Mutational analysis of a two-helix minibinder interface on a phage integrase SAM-like domain

The target was a phage integrase SAM-like domain-containing protein from Flavobacteriaceae, possibly one domain of the full protein.

Target sequence: MASIQTVLMNKPNRRMFYPIAIRITKDRKSSYIFTGQYIDKLQWNDAKGQVRKSHPDALSINQLIYKKLSDVEPG

Starting binder, 82 residues: MSLEEIRKKAKEALKEARKGKDKVSDYREPLKKLAKDLLKDKDVSADSVLNAVFVEVYEEDADLADALFELAREVVMEEKNA

Modelled complex:
Amino acid sequence: MASIQTVLMNKPNRRMFYPIAIRITKDRKSSYIFTGQYIDKLQWNDAKGQVRKSHPDALSINQLIYKKLSDVEPG
Amino acid sequence: MSLEEIRKKAKEALKEARKGKDKVSDYREPLKKLAKDLLKDKDVSADSVLNAVFVEVYEEDADLADALFELAREVVMEEKNA
């Protein structure tokens, strides 16, 4: 059984935006699937694993994250 | 092809491309070849190729990983249109 979480990866790009990724942990090993999205750390809700509503593109980015999650979750 | 195999092929292609290469543009042809090779397998998605490229570089050079992901997305789109 694997656990799945949406997280920010720990290294920002030159623009100081952090990659949004799905972390899959199985057998004490973690794998990451990059969502293709970056976010300012201040606009990230770590507790909910989503972009804060204050972000102008929050709805669209969160929809992309949810779509990516559905691709990695079992049936 | 398994996700592990996709990552291994991406690792090999990026290792070869990094020999003496300083510019992101130098990765275009290696990435194009990688995408063509991997996408021949019907079980390999474009997203899995892009992910493999990103994660293999990210720990070493996060800025390069960002740039290569964008370049790979462009290359994969061109390959699908061909």

The structures and the outcomes below were all computed by a structure prediction model, and no experiment has tested them.

The binder met the target through its helices 3 and 4. On the target, the site combined a loop (M9 to R15), strand residues P19, Y32, I33, F34 and Y38, the turn at T35 and G36, and a helix carrying K68 and D71. It therefore offered greasy and aromatic surface beside the positive charges of K11, R14, R15 and K68. From helix 3 of the binder, D47 formed a salt bridge with K68, N51 and F54 lay against the strands, and Y58 and E59 reached the loop. From helix 4, A62, D63 and D66 faced the loop and Y38, while F69 covered F34 and G36.

1. The first mutant carried Y58Q, in helix 3 of the binder. Y58 rested against M9, K11 and P19 of the target, and its side chain hydrogen-bonded to N10 and to the backbone of N10 and K11. The mutation was predicted to impair binding severely, and the starting design was retained. Q58 had no reliably modelled position. Glutamine is polar but has no aromatic ring, so lost ring contact is a likely reason.

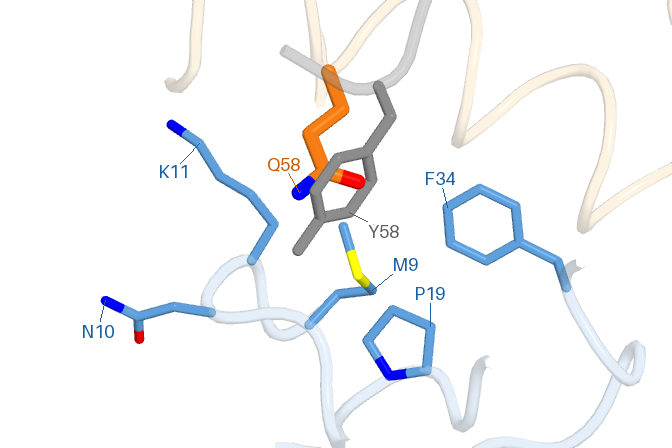
Close-up of Y58Q, with the old side chain in gray, the new one in orange and target residues M9, N10, K11, P19 and F34 in blue. Throughout, dashed lines are the polar contacts of just the one model drawn; only those that persist from model to model count as bonds in the text.

2. The next mutant combined F54L/D66G. F54, in helix 3, packed against M9, P19 and F34; D66, in helix 4, touched N13 and Y38 and hydrogen-bonded to Y38. The pair scored below the best design so far, which stayed unchanged. Neither new residue was placed with confidence. Glycine has no side chain to replace the aspartate's hydrogen bond, which may have contributed, but the two effects cannot be separated.

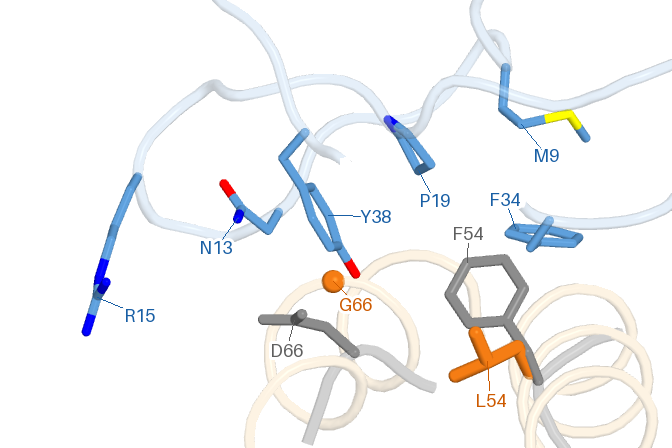
Close-up of F54L/D66G, with target residues M9, N13, R15, P19, F34 and Y38.

3. This mutant carried D47N/F69Y, at opposite ends of the interface. D47 paired with K68 of the target and lay near the like-charged D71, while F69 sat on F34 and G36. Predicted binding was essentially unchanged, and the mutations were not kept. N47 made only slight contact with K68, Y69 held the same two neighbours as the phenylalanine, and Y58 lost its hydrogen bond to the N10 side chain. Neutral asparagine cannot form a salt bridge, but it also removes the repulsion from D71, and these effects may have roughly cancelled.

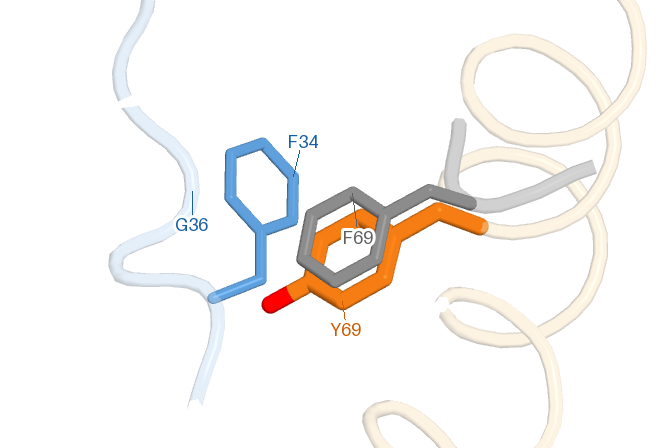
Close-up of F69Y, with target residues F34 and G36.

4. Position 58 was altered again, by Y58D in the same background. The tyrosine still had its contacts with M9, K11 and P19 and its hydrogen bonds around N10 and K11. The modelled interface deteriorated sharply, so Y58 remained. D58 could not be positioned reliably. Aspartate is small and charged, and probably could not cover the greasy surface that the ring had covered.

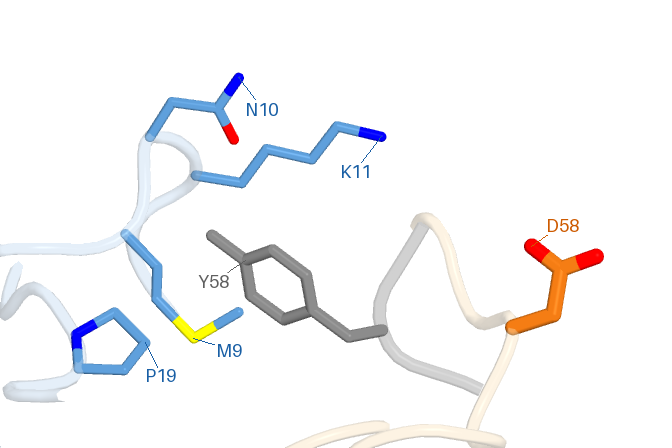
Close-up of Y58D, laid onto the earlier design's pose, with target residues M9, N10, K11 and P19.

5. The single mutation A62Q lay in helix 4, where the small alanine packed against K11 of the target. It was predicted to diminish binding, and A62 was retained. The model gave no trustworthy position for Q62. The longer side chain may have been hard to fit where alanine had been.

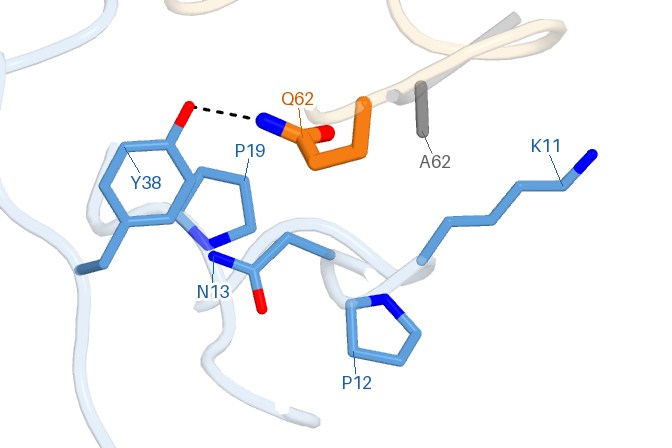
Close-up of A62Q, with target residues K11, P12, N13, P19 and Y38.

6. F54V tested a smaller hydrophobic residue in helix 3, at the position where F54 contacted M9, P19 and F34. The mutant scored level with the best design so far and was not adopted. V54 kept only F34. Y58 gained contact with F34, D63 gained contact with N13, and D66 gained a hydrogen bond to N13, whereas the D47 salt bridge to K68 and hydrogen bonds from N51 and Y58 disappeared. These gains and losses may have balanced.

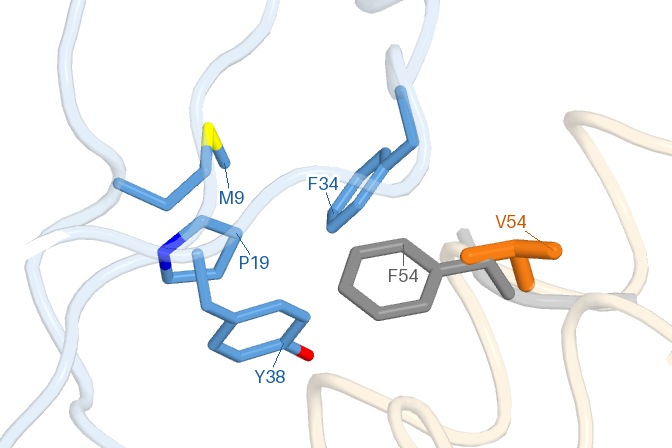
Close-up of F54V, with target residues M9, P19, F34 and Y38.

7. Three helix 4 mutations were combined in D66A/F69V/R73W. D66 touched N13 and hydrogen-bonded to Y38, F69 covered F34 and G36, and R73 made only slight contact with G36. The triple mutant was predicted to impair binding, and none of it was carried forward. None of the three new side chains was confidently placed. Alanine cannot make the side-chain hydrogen bond of D66, a plausible part of the loss, though the share of each mutation is unknown.

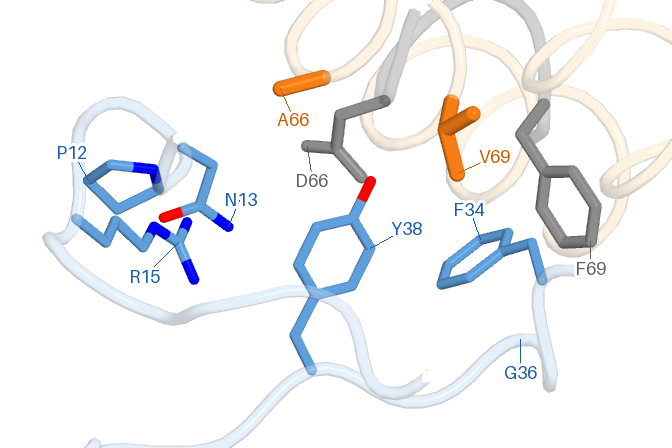
Close-up of D66A and F69V, with target residues P12, N13, R15, F34, G36 and Y38.

8. D66E lengthened the acidic side chain while keeping its charge. D66 had touched N13 and Y38, with a hydrogen bond to Y38. The mutation was predicted to boost binding, and E66 entered the best design so far. E66 hydrogen-bonded to N13 and still packed against Y38, although Y58 lost its bond to the N10 side chain. The extra length probably helped the acid reach N13.

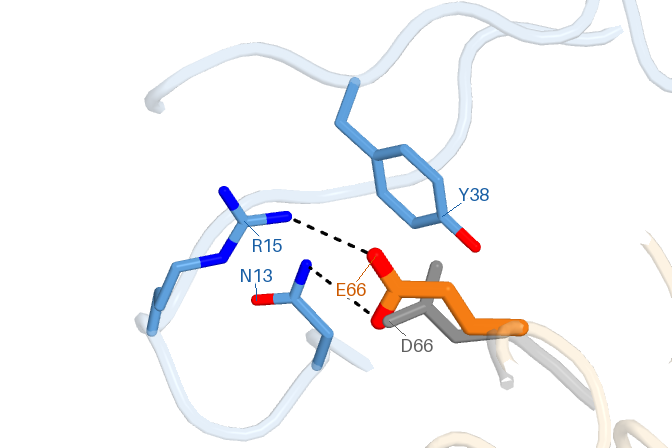
Close-up of D66E, with target residues N13, R15 and Y38.

9. With E66 in place, A62K was tried. A62 now lay only lightly against K11 and P12. The modelled interface deteriorated greatly, and alanine was kept. K62 had no dependable placement. A second positive charge beside the target's K11 would be expected to repel it.

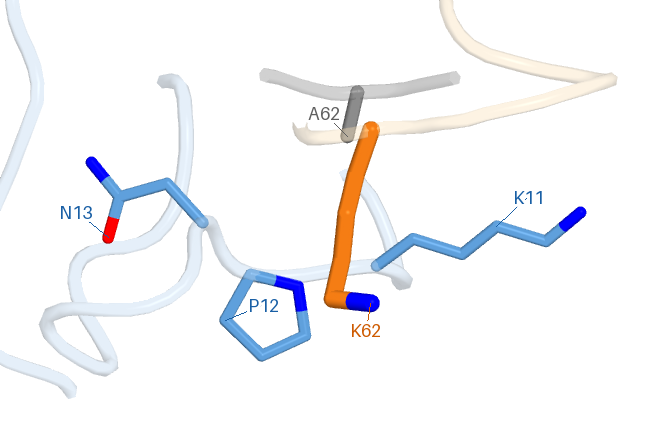
Close-up of A62K, with target residues K11, P12 and N13.

10. The mutant E59D/D63P changed two acidic positions. E59 bonded to K11 through both its backbone and a salt bridge; D63 packed against R14, formed a salt bridge with it and hydrogen-bonded to its backbone. The pair scored below the best design so far, which was left as it was. D59 retained only the backbone hydrogen bond, and P63 only packing against R14. Lost charge pairing with K11 and R14 is the likely cause, without showing which position mattered more.

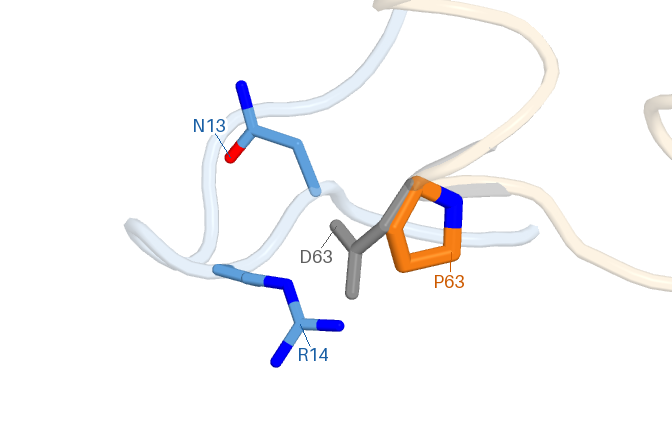
Close-up of D63P, with target residues N13 and R14.

11. Y58D/D63T/F69L altered three contact residues together. Y58 held M9, K11, P19 and the backbone of N10 and K11; D63 held R14; F69 covered F34 and G36. Predicted binding fell drastically, and all three original residues stayed. No new side chain was modelled with confidence. Y58D had been severely damaging by itself, so it probably accounted for much of the loss, but the other two contributions remain unresolved.

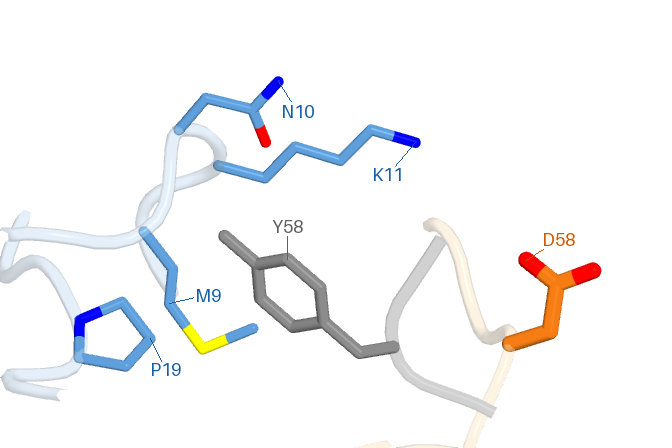
Close-up of Y58D, laid onto the earlier design's pose, with target residues M9, N10, K11 and P19.

12. Y58N placed a short, neutral, polar residue at position 58, replacing the tyrosine's packing on M9, K11 and P19 and its hydrogen bonds to the backbone of N10 and K11. The mutant scored far below the best design so far, and Y58 was kept. N58 was not placed reliably. Because asparagine is uncharged, charge alone is unlikely to explain the failure of aspartate here; the missing ring is a more general explanation.

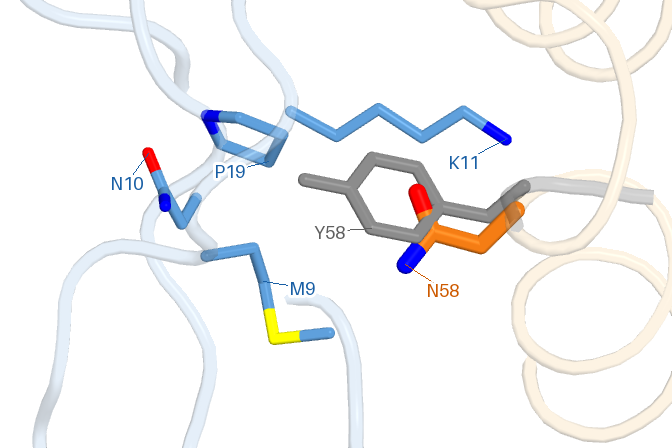
Close-up of Y58N, with target residues M9, N10, K11 and P19.

13. N51V/Y58H/E59Q changed three helix 3 positions. N51 packed on I33 and hydrogen-bonded to the backbone of Y32 and F34, Y58 held the loop, and E59 paired with K11. The combination was predicted to impair binding severely and was discarded. All three replacements lacked a confident position. Valine cannot make the side-chain hydrogen bonds of N51, and neutral glutamine cannot form the salt bridge of E59; either loss may have contributed.

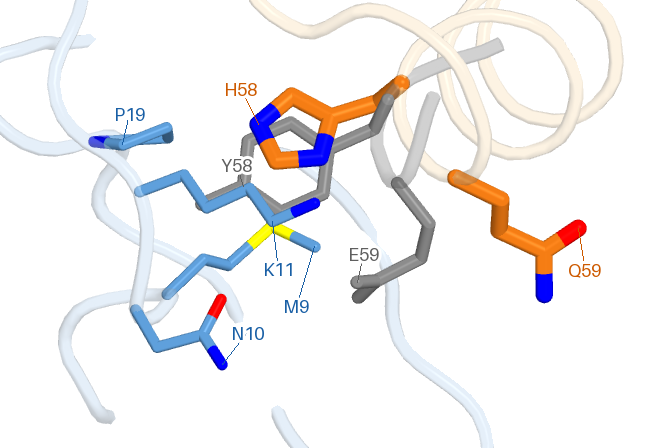
Close-up of Y58H and E59Q, laid onto the earlier design's pose, with target residues M9, N10, K11 and P19.

14. V55L/A62S made one modest change in each helix. V55 only grazed Y32 of the target, and A62 lay lightly near K11 and P12. The modelled interface improved greatly, and both mutations joined the best design so far. L55 now packed on Y32. S62 packed on K11, its side chain hydrogen-bonded to the K11 backbone and to Y38, and its backbone also bonded to Y38. F54 gained Y38 but lost M9, and D63 gained N13. A small hydroxyl group at 62 and a larger hydrophobe at 55 both plausibly helped, but their shares were not isolated.

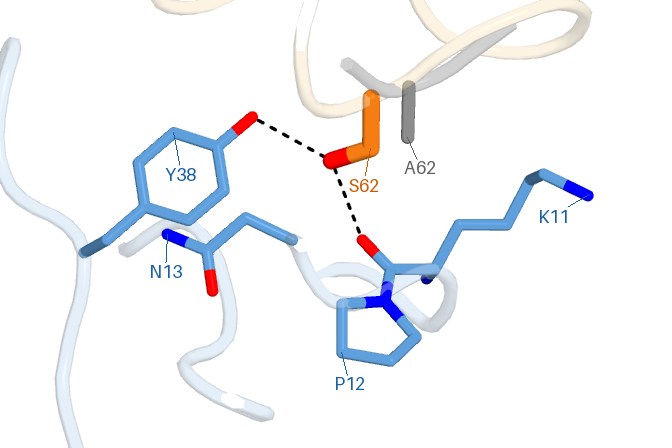
Close-up of A62S, with target residues K11, P12, N13 and Y38.

15. E59F/E66P removed two acids. E59 now contacted K11 by a backbone hydrogen bond, while E66 hydrogen-bonded to N13, formed a salt bridge with R15 and packed on Y38. The pair was predicted to diminish binding drastically, and both glutamates remained. Neither replacement was confidently modelled. Proline is poorly tolerated within helices and has no charge for R15, a likely but not separable part of the loss.

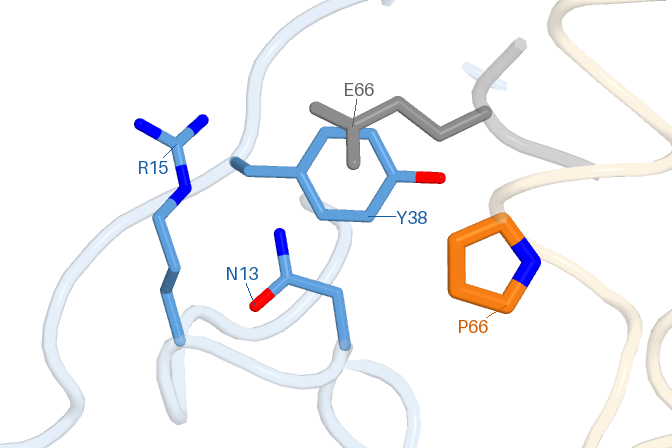
Close-up of E66P, with target residues N13, R15 and Y38.

16. S62P/E66D returned position 66 to aspartate and put proline at 62. S62 had bonded to K11 and Y38, and E66 to N13 and R15. The mutant scored far below the best design so far, so S62 and E66 were retained. P62 still packed on K11 but formed no hydrogen bonds; D66 bonded to Y38 and lost N13 and R15. The missing polar contacts probably mattered, though the two mutations cannot be ranked.

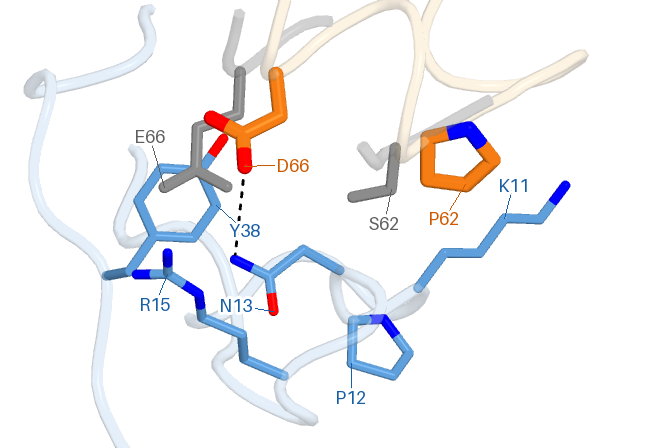
Close-up of S62P/E66D, with target residues K11, P12, N13, R15 and Y38.

17. Y58H was now tested alone. Y58 still packed on M9, K11 and P19 and hydrogen-bonded to the backbone of N10 and K11. The mutation was predicted to impair binding severely, and tyrosine stayed. H58 kept all three packing contacts but neither hydrogen bond. S62 gained a bond to the P12 backbone but lost both to Y38, and F54 also lost Y38. An aromatic ring therefore seemed insufficient without the tyrosine's hydrogen bonds.

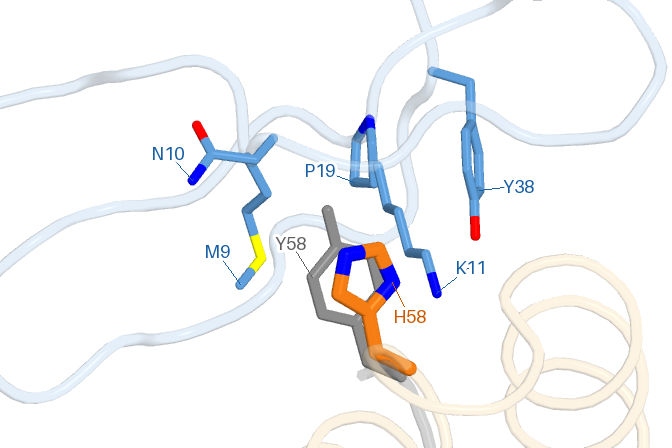
Close-up of Y58H, with target residues M9, N10, K11, P19 and Y38.

18. K21G/D22G/F69Y joined two loop mutations to one in helix 4. K21 and D22 had no steady contact with the target, and F69 packed on F34 and G36. The mutant was predicted to improve binding, and all three mutations were carried forward. The glycines also made no steady contact, and Y69 kept the same neighbours as F69. The contacts do not explain the gain, nor show which mutation produced it.

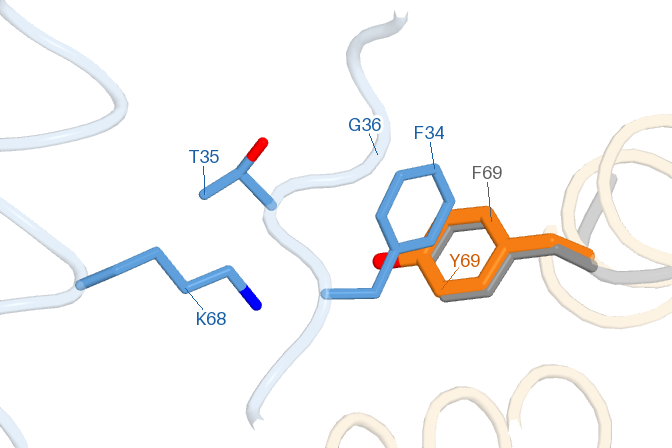
Close-up of F69Y, with target residues F34, T35, G36 and K68.

This last mutant was the best design overall, and it was predicted to bind far better than the starting design. It differed by K21G, D22G, V55L, A62S, D66E and F69Y.

Final binder sequence: MSLEEIRKKAKEALKEARKGGGKVSDYREPLKKLAKDLLKDKDVSADSVLNAVFLEVYEEDSDLAEALYELAREVVMEEKNA

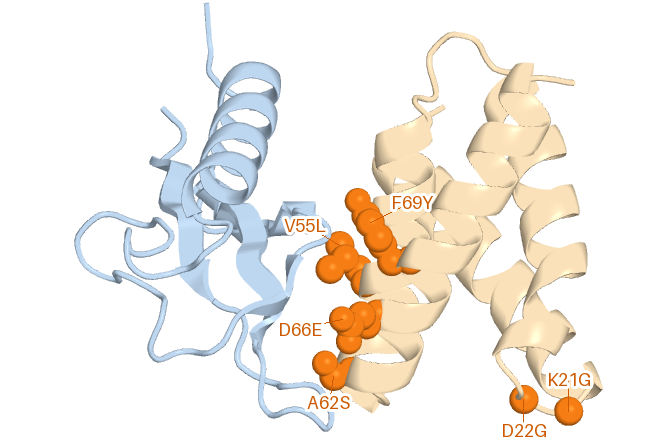
The whole final complex, with the target in pale blue, the binder in pale orange and the side chains that differ from the start shown as orange spheres.

What this target wants from a binder, as far as the predictions favor, is a firm anchor on its M9 to P19 surface, with polar and acidic groups around it. Position 58 carried the clearest requirement: tyrosine supplied both a ring and hydrogen bonds, and glutamine, aspartate, asparagine and histidine were each far worse alone. Position 66 favored glutamate, which reached N13 and later R15; aspartate was weaker in the direct comparison, and glycine, alanine and proline appeared only in losing combinations.

At position 62, the predictions favored a small residue. Serine accompanied a large gain, shared with V55L, whereas glutamine and especially lysine were unfavorable; a positive charge beside K11 is best avoided, as is proline, though it was tested only alongside E66D. Acids at 59 and 63 suited K11 and R14, but their replacements were never tested alone.

The strand side wanted hydrophobic contact with more latitude. Valine could replace F54 with little change, leucine at 55 accompanied a gain, and position 69 accepted phenylalanine or tyrosine. N51 supplied hydrogen bonds to the strand backbone, but its importance was tested only within a triple mutant. The salt bridge from D47 to K68 appeared less critical, since its loss alongside F69Y left the prediction about level.